# Tuning a minibinder against a 2'-5' RNA ligase family protein

The target is a 2'-5' RNA ligase family protein from Pseudonocardiales, possibly one domain of a longer chain. Its site comprises the end of a helix and the mostly looped stretch that follows. The binder has 66 residues and three helices.

Target sequence: MAEAVDARLASAAAEQVRRLRADLASVGLPVPESEPSVRFALANAIPKAVREQLTEDLRLLVLPEVWLATLGSALTSEPALVLAAVPDAELLAAHNRVHDALAGRVRGAAARHLPGQWVPHCPLSRELTRTQLGRAMSALGVVKPLRAKVTAVGITDTRTGTFTPLRGP

Starting binder: SDSDDEALVKILADVYDDSEDLSTKARKEIMEEIYEVLKKIVKENPGYPPAKAFLRFVGRVIARLS

A model of the two together, with the target as the first chain:
Amino acid sequence: MAEAVDARLASAAAEQVRRLRADLASVGLPVPESEPSVRFALANAIPKAVREQLTEDLRLLVLPEVWLATLGSALTSEPALVLAAVPDAELLAAHNRVHDALAGRVRGAAARHLPGQWVPHCPLSRELTRTQLGRAMSALGVVKPLRAKVTAVGITDTRTGTFTPLRGP
Amino acid sequence: SDSDDEALVKILADVYDDSEDLSTKARKEIMEEIYEVLKKIVKENPGYPPAKAFLRFVGRVIARLS
């Protein structure tokens, strides 16, 4: 069981992500059912006091745009196809701000989401075999970069998919 | 070397992740060891931003566990 800090994409960018996911689904590839988002952090649980600190910190933060500029795959043994974001200074500063609130106050953080290890991205598929990854690339054709505004940052219960906004529209 | 530093930083991130099951005291001791190794990496390879970012984060964790 885990809770995540997720940044939800604005409707224009989210629609484009859903279109790409539909293209993958049309050829039988597994796609996420979750809303398009960029995951900033993962933990076993994010306590109420930490959520309150995040809410206050996020209120003061100018939310970055996310430049989803690269089609890629995760470097894990079970890769998913993703749109990778340019880790520009403003995006990394927001990520650091989120982790400043979490540091030492949560457990179960995944190494891939920690500062210095994070490749920001929005998933297009669920885990694919190598053969499926090749098929996914063929199915998508030319993918243009997306400049995505963030409409909400909140906590996702990864078991249920429930999203509790901390900073919303 | 630079490639050894990259591999070492990845190992340290995994050690951080694996330490989550330990007591607060044991976690702090491990974080302090990670911090010292990261300091050396950053000093020897100041152009490797992932080590610097992780060092800053681990320092924050140590402060919170103190």

Nothing here is measured in a laboratory: the structures are computed, and each effect is judged by a prediction model's score for the interface.

At the start, binder helix 3 lies along the target from His99 to Arg105 and reaches Leu114 to Gly116. Helix 1 meets target Arg107, Gly108, Ala111, Leu114 and Gln117, while helix 2 also approaches Arg107. Mutations are always in the binder, and every residue named with a number above 66 is the target's. Each round is compared with the parent, the best design so far.

## 1. p.Leu65Phe

The mutation p.Leu65Phe is predicted to weaken binding. Leu65, at the end of helix 3, only grazes target Gly104, and with phenylalanine the model cannot place the binder reliably. A rigid ring may fit poorly here, though so faint an original contact explains little.

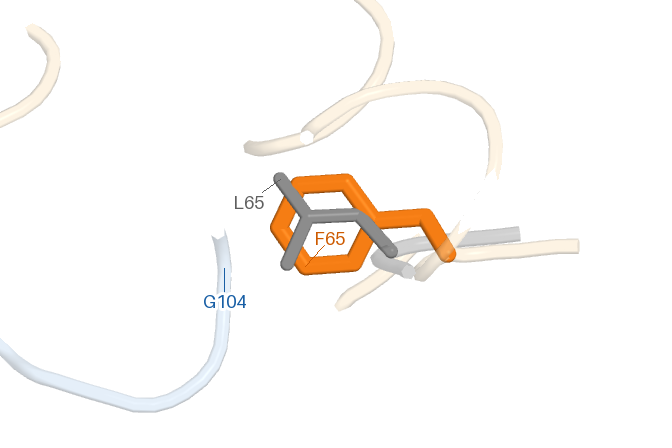
Close-up of p.Leu65Phe near target Gly104, with the old side chain gray, the new one orange and target residues blue. The close-ups each come from a single predicted structure, whose polar contacts are dashed; the text goes by what most predictions agree on, which may be fewer bonds.

## 2. p.Phe57Val and p.Leu65Phe

Together, p.Phe57Val and p.Leu65Phe are inferior by the score. Phe57 on helix 3 rests against target His99, Ala103, Leu114 and Pro115, a largely nonpolar patch that valine would probably underfill. The variant has no dependable placement, but Phe65 alone has that effect too, so valine's share is unknown.

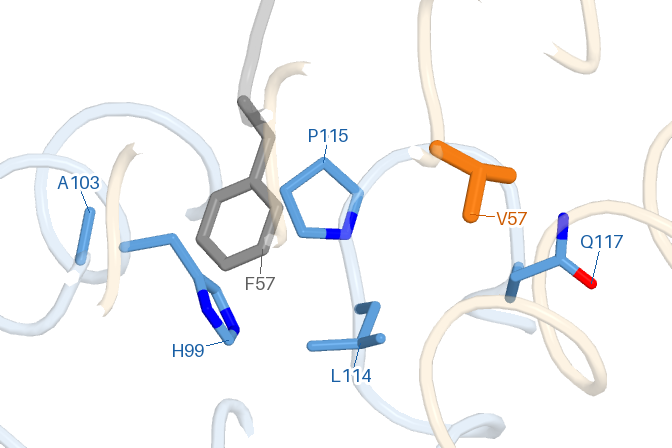
Close-up of p.Phe57Val with target His99, Ala103, Leu114, Pro115 and Gln117.

## 3. p.Ala53Asn

With p.Ala53Asn, predicted binding is essentially unchanged. Asparagine keeps this helix 3 position's contact with target Pro115 and adds a hydrogen bond to Asn96, while binder Arg27 stops packing against Arg107. The new bond may merely replace one with water. The starting design remains the parent.

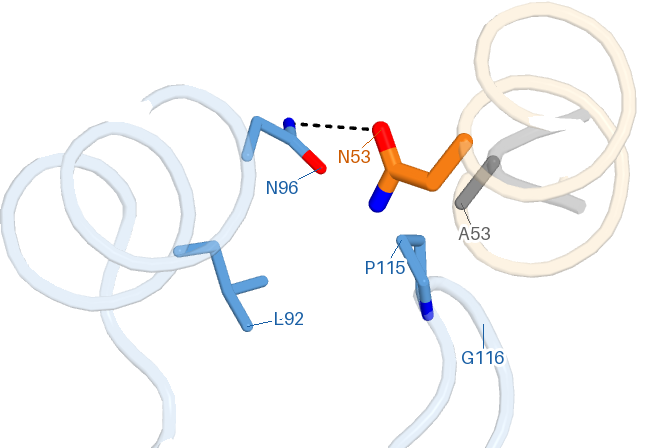
Close-up of p.Ala53Asn with target Leu92, Asn96, Pro115 and Gly116.

## 4. p.Thr24Gln and p.Phe54Leu

The pair p.Thr24Gln and p.Phe54Leu is predicted to diminish binding. In the parent, Thr24 on helix 2 brushes target Arg107, and Phe54 on helix 3 leans on Leu114. The variant's position is uncertain. Less hydrophobic cover for Leu114 is a plausible cause, but the mutations are not tested separately.

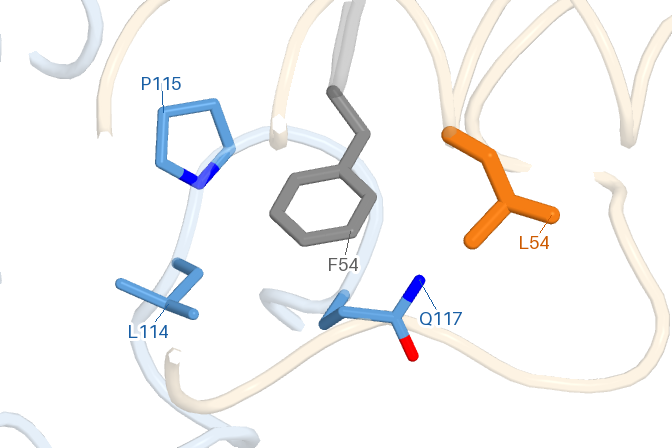
Close-up of p.Phe54Leu with target Leu114, Pro115 and Gln117.

## 5. p.Val61Ser and p.Arg64Asp

Combining p.Val61Ser with p.Arg64Asp is predicted to weaken binding greatly. On helix 3, Val61 covers target Ala103 and Gly104, while Arg64 hydrogen-bonds to the backbone of Asp100 and Ala103 and lies against Arg105. No convincing arrangement remains.

Aspartate might look attractive beside Arg105, but it cannot donate hydrogen bonds to the carbonyls exposed at a helix end. Serine also gives up nonpolar surface, and either loss could matter.

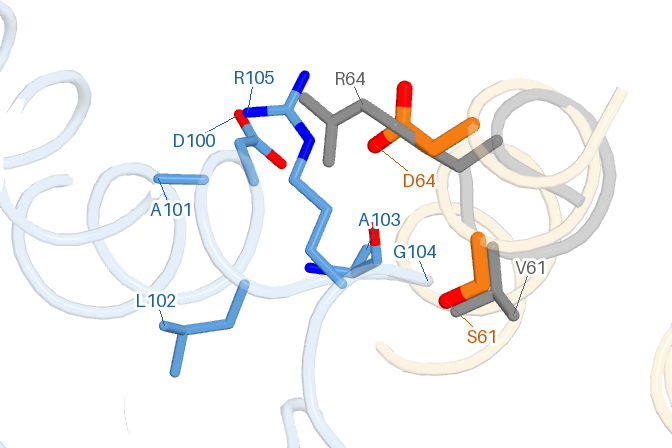
Close-up of p.Val61Ser and p.Arg64Asp with target Asp100 through Arg105.

## 6. p.Glu20Gln

The mutation p.Glu20Gln is predicted to strengthen binding. Glu20 on helix 1 packs against target Arg107 and Gly108, bonds to Arg107 through its own backbone, and hydrogen-bonds to the Gly108 backbone. Glutamine keeps those bonds and adds one to the Ala109 backbone, although the packing on Arg107 lapses.

An amide can both donate and accept hydrogen bonds, which probably suits this exposed loop backbone. The variant becomes the parent.

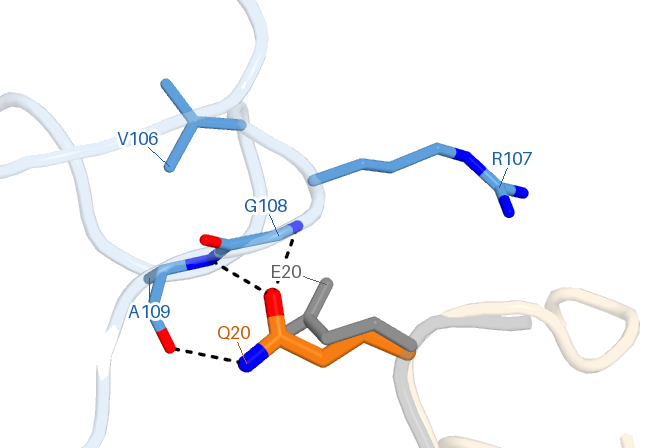
Close-up of p.Glu20Gln with target Val106, Arg107, Gly108 and Ala109.

## 7. p.Asp17Glu

By the score, p.Asp17Glu is superior. Asp17 on helix 1 touches target Ala111, whereas glutamate also reaches Ala110 and hydrogen-bonds to the Ala111 backbone. Binder Gln20 gains packing against Arg107. The extra methylene appears to bring the same charge within bonding distance, and Glu17 is carried forward.

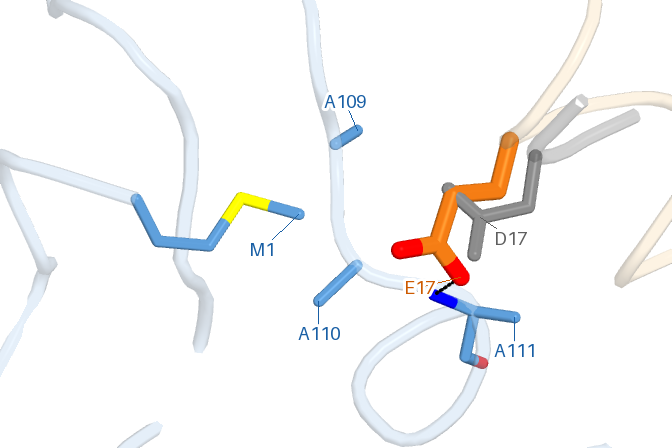
Close-up of p.Asp17Glu with target Ala109, Ala110 and Ala111.

## 8. p.Glu17Leu

A steep weakening of binding is predicted for p.Glu17Leu. Leucine cannot reproduce Glu17's hydrogen bond to target Ala111, and the model finds no trustworthy docking. Aspartate lacks that bond too yet still docks, so the position seems to favor an acidic or polar group more generally, despite the neighboring alanines.

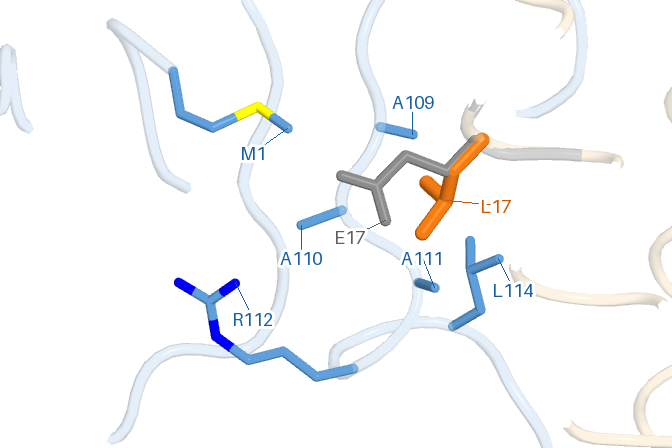
Close-up of p.Glu17Leu with target Ala109 through Arg112 and Leu114.

## 9. p.Arg56Thr

The score is about level after p.Arg56Thr. Arg56 on helix 3 forms a salt bridge with target Asp100, while threonine makes no lasting contact. Gln20's packing on Arg107 and a bond from Arg64 to the Ala101 backbone also disappear. The bridge looks dispensable, perhaps because water competes for both charges. The parent keeps Arg56.

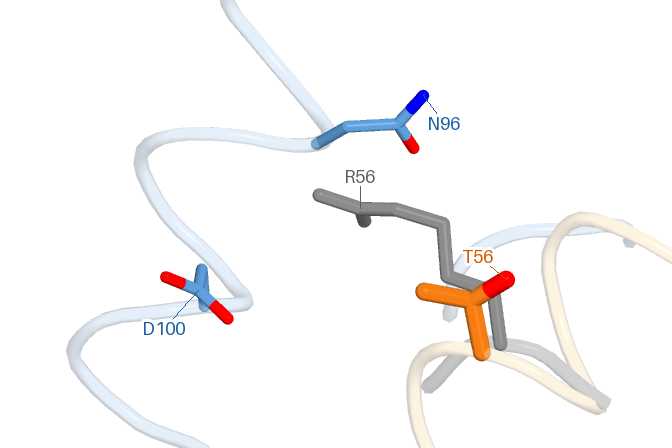
Close-up of p.Arg56Thr with target Asn96 and Asp100.

## 10. p.Arg27Asp and p.Arg60Tyr

Introducing p.Arg27Asp with p.Arg60Tyr is predicted to diminish binding sharply. Arg27 on helix 2 sits near the like-charged target Arg107. Arg60 on helix 3 packs against Asp100 and Ala103 and bonds to the Asp100 backbone. The binder now docks differently, with neither replacement in steady contact. Any benefit from reversing the charge is absent or masked by the tyrosine.

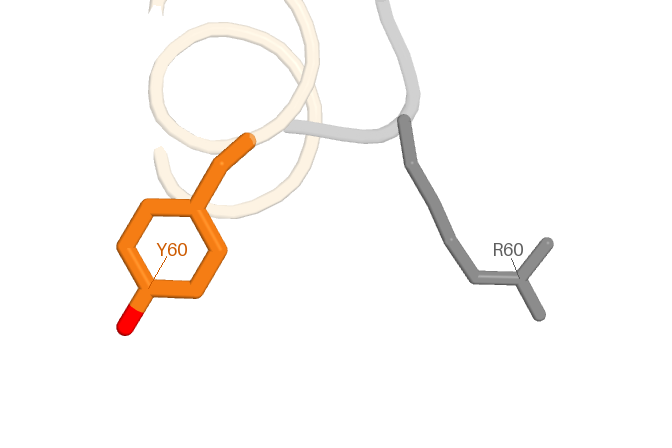
Close-up of p.Arg60Tyr with the two binders overlaid and no target residue drawn.

## 11. p.Ala13Ser

On its own, p.Ala13Ser is far inferior by the score. Ala13 on helix 1 nestles against target Gln117, but serine holds no stable contact. Binder Phe54 also loses Leu114, and Arg64 loses its bond to the Ala101 backbone. The hydroxyl may be costly to bury, or serine's lower helix propensity may unsettle this face.

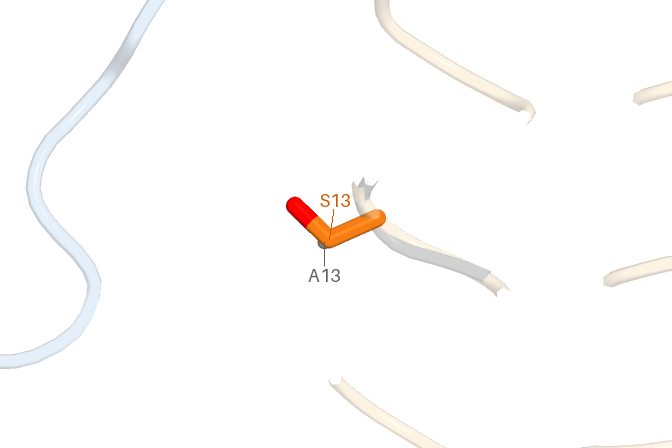
Close-up of p.Ala13Ser with the two binders overlaid and no target residue drawn.

## 12. p.Gln20Leu and p.Leu65Met

Binding is predicted to weaken markedly with p.Gln20Leu and p.Leu65Met. The binder shifts: Leu20 just grazes target Val142, replacing Gln20's contacts along Arg107 to Ala109, and Met65 loses the faint touch on Gly104. Leucine's inability to form side-chain hydrogen bonds is a likely factor, though methionine may contribute.

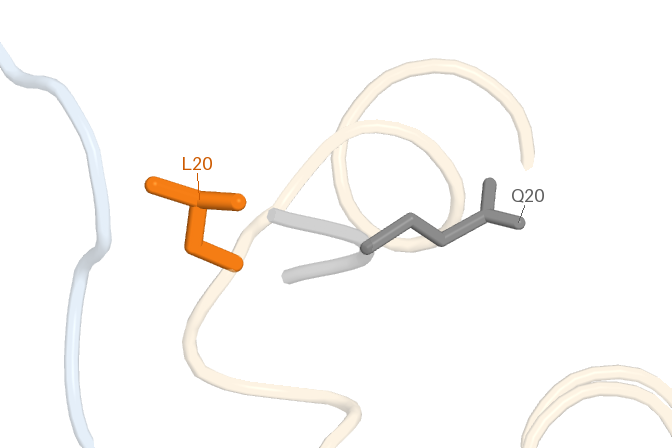
Close-up of p.Gln20Leu with the two binders overlaid and no target residue drawn.

## 13. p.Glu17Phe and p.Arg64Tyr

The double mutation p.Glu17Phe and p.Arg64Tyr is predicted to diminish binding severely. In the parent, Glu17 bonds to the backbone of target Ala111, and Arg64 to that of Asp100, Ala101 and Ala103. With aromatic rings at both positions, no reliable complex emerges. This agrees with round 8 but does not isolate Arg64's role.

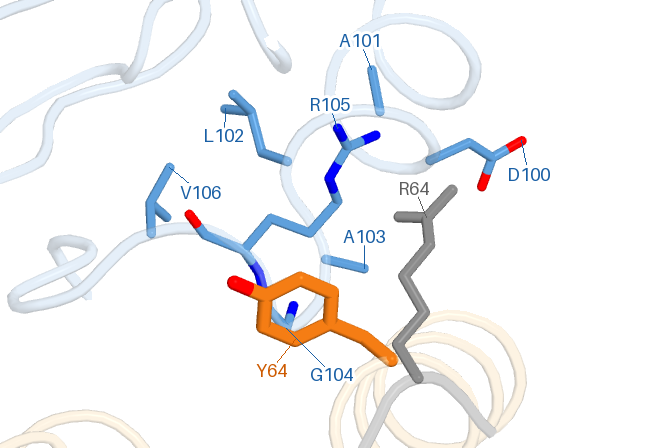
Close-up of p.Arg64Tyr with target Asp100 through Val106.

## 14. p.Tyr16Thr and p.Thr24Val

By the score, p.Tyr16Thr with p.Thr24Val is greatly inferior. Tyr16 on helix 1 lies against target Leu114, and Thr24 skims Arg107. In the variant's altered orientation, Thr16 only brushes Val143 and Val24 has no consistent partner. As in round 4, an aromatic neighbor of Leu114 is lost, but position 24 also changes both times, so the cause stays uncertain.

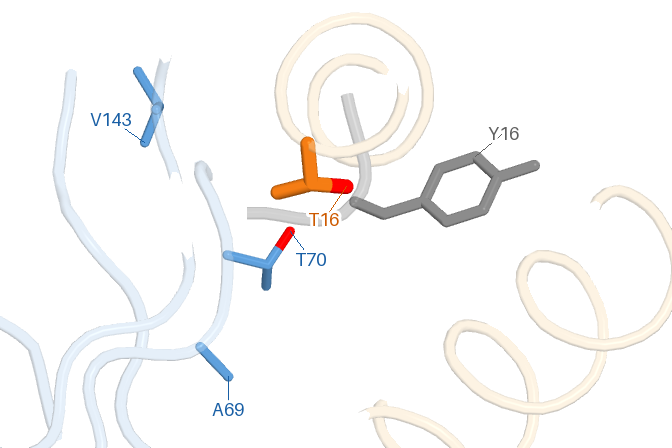
Close-up of p.Tyr16Thr with target Ala69, Thr70 and Val143.

## 15. p.Ala53Arg

Predicted binding hardly moves with p.Ala53Arg. Arginine retains the contact with target Pro115, reaches Leu92, and hydrogen-bonds to His95 and Asn96. Meanwhile, Gln20's packing and Leu22's backbone bond with Arg107 are lost. As with asparagine, gains here accompany losses elsewhere, and the parent keeps Ala53.

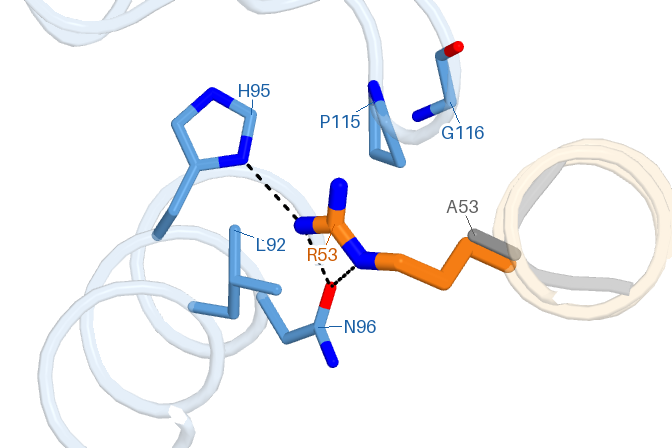
Close-up of p.Ala53Arg with target Leu92, His95, Asn96, Pro115 and Gly116.

## 16. p.Lys10Asn and p.Phe57Trp

Pairing p.Lys10Asn with p.Phe57Trp is predicted to weaken binding substantially. Lys10 on helix 1 has only a glancing contact with target Gln117, whereas Phe57 sits among His99, Ala103, Leu114 and Pro115. The variant cannot be positioned with confidence. Tryptophan may overfill that patch, but asparagine could also be responsible.

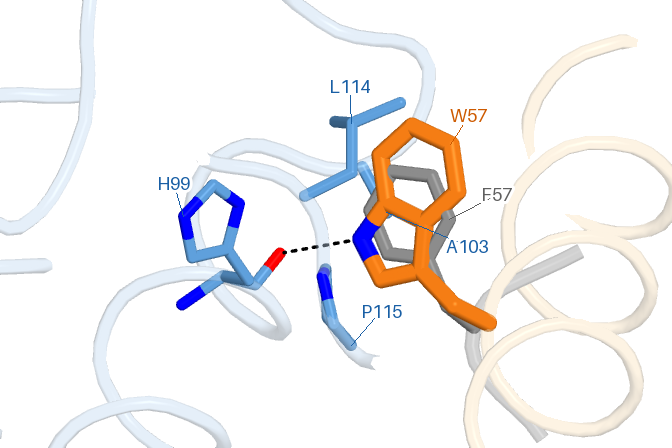
Close-up of p.Phe57Trp with target His99, Ala103, Leu114 and Pro115.

## 17. p.Lys10Arg

The mutation p.Lys10Arg is far inferior by the score. It preserves the charge of a residue that scarcely meets target Gln117, yet the model no longer settles on a placement. The contacts do not explain this. Sensitivity at position 10 is further reason not to blame round 16 on tryptophan alone.

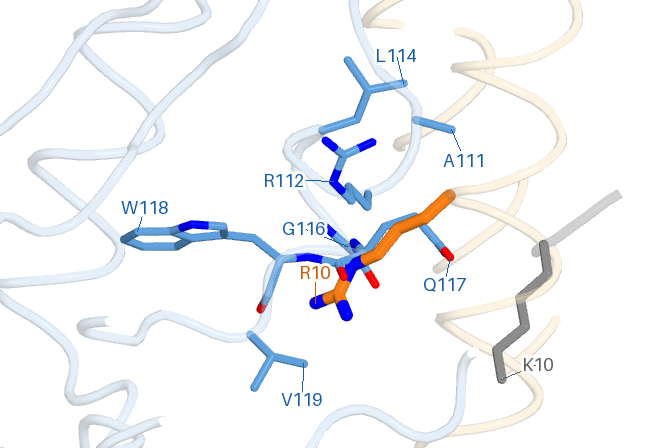
Close-up of p.Lys10Arg with target Leu114, Gly116, Gln117 and their neighbors.

## 18. p.Val9Leu and p.Asp21Lys

Together, p.Val9Leu and p.Asp21Lys are predicted to boost binding. On helix 1, Val9 only skims target Gln117, while the longer leucine settles against Gly116. Lys21, like aspartate, is at the fringe of Arg107. Gln20's packing on Arg107 and Arg64's bond to Ala101 drop away.

Leucine's reach is a possible explanation, and both replacements favor helices, but neither can be credited separately. Both enter the parent.

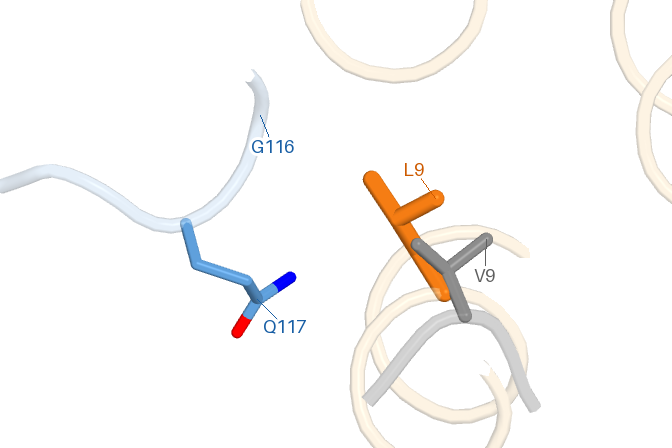
Close-up of p.Val9Leu with target Gly116 and Gln117.

## 19. p.Arg60Lys

With p.Arg60Lys, predicted binding stays much the same. Lysine preserves the packing against target Asp100 and Ala103 but not the salt bridge that Arg60 makes with Asp100 in this parent. Binder Leu9 also loses Gly116. Neither interaction appears essential, and the parent is retained.

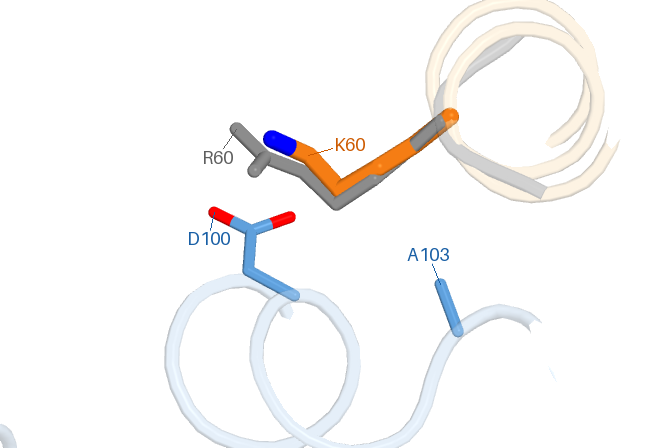
Close-up of p.Arg60Lys with target Asp100 and Ala103.

## What this target wants from a binder

The best design comes from round 18 and carries p.Val9Leu, p.Asp17Glu, p.Glu20Gln and p.Asp21Lys. It is far superior to the start by the score, and its interface is predicted with confidence.

Final binder: SDSDDEALLKILADVYEDSQKLSTKARKEIMEEIYEVLKKIVKENPGYPPAKAFLRFVGRVIARLS

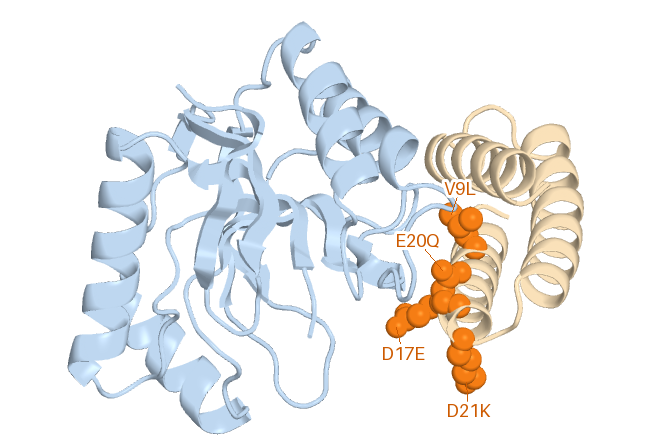
The final complex, with the target pale blue, the binder pale orange and side chains that differ from the start shown as orange spheres.

The predictions favor polar side chains with enough reach along the target's Arg107 to Ala111 stretch. Binder Glu17 bonds to the Ala111 backbone, and neutral Gln20 lies against Gly108, although its side-chain bonds from round 6 are not evident in the final model. Near target Gly116 and Gln117, they favor alanine at binder position 13, lysine at 10 and, tentatively, leucine at 9.

The nonpolar center has binder Tyr16, Phe54 and Phe57 around target Leu114, with Pro50 against Gly116 and Val61 over Ala103 and Gly104. Beside it, Arg64 bonds to the backbone at the target's helix end, and position 60 accepts arginine or lysine. The case for keeping Tyr16, Phe54, Phe57, Val61 and Arg64 rests on their contacts and on paired mutations.

The predictions argue most directly against leucine at binder position 17, serine at 13, arginine at 10 and phenylalanine at 65. Positions 53 and 56 are more permissive: neither extra hydrogen bonds at the first nor losing the salt bridge at the second appreciably changes predicted binding.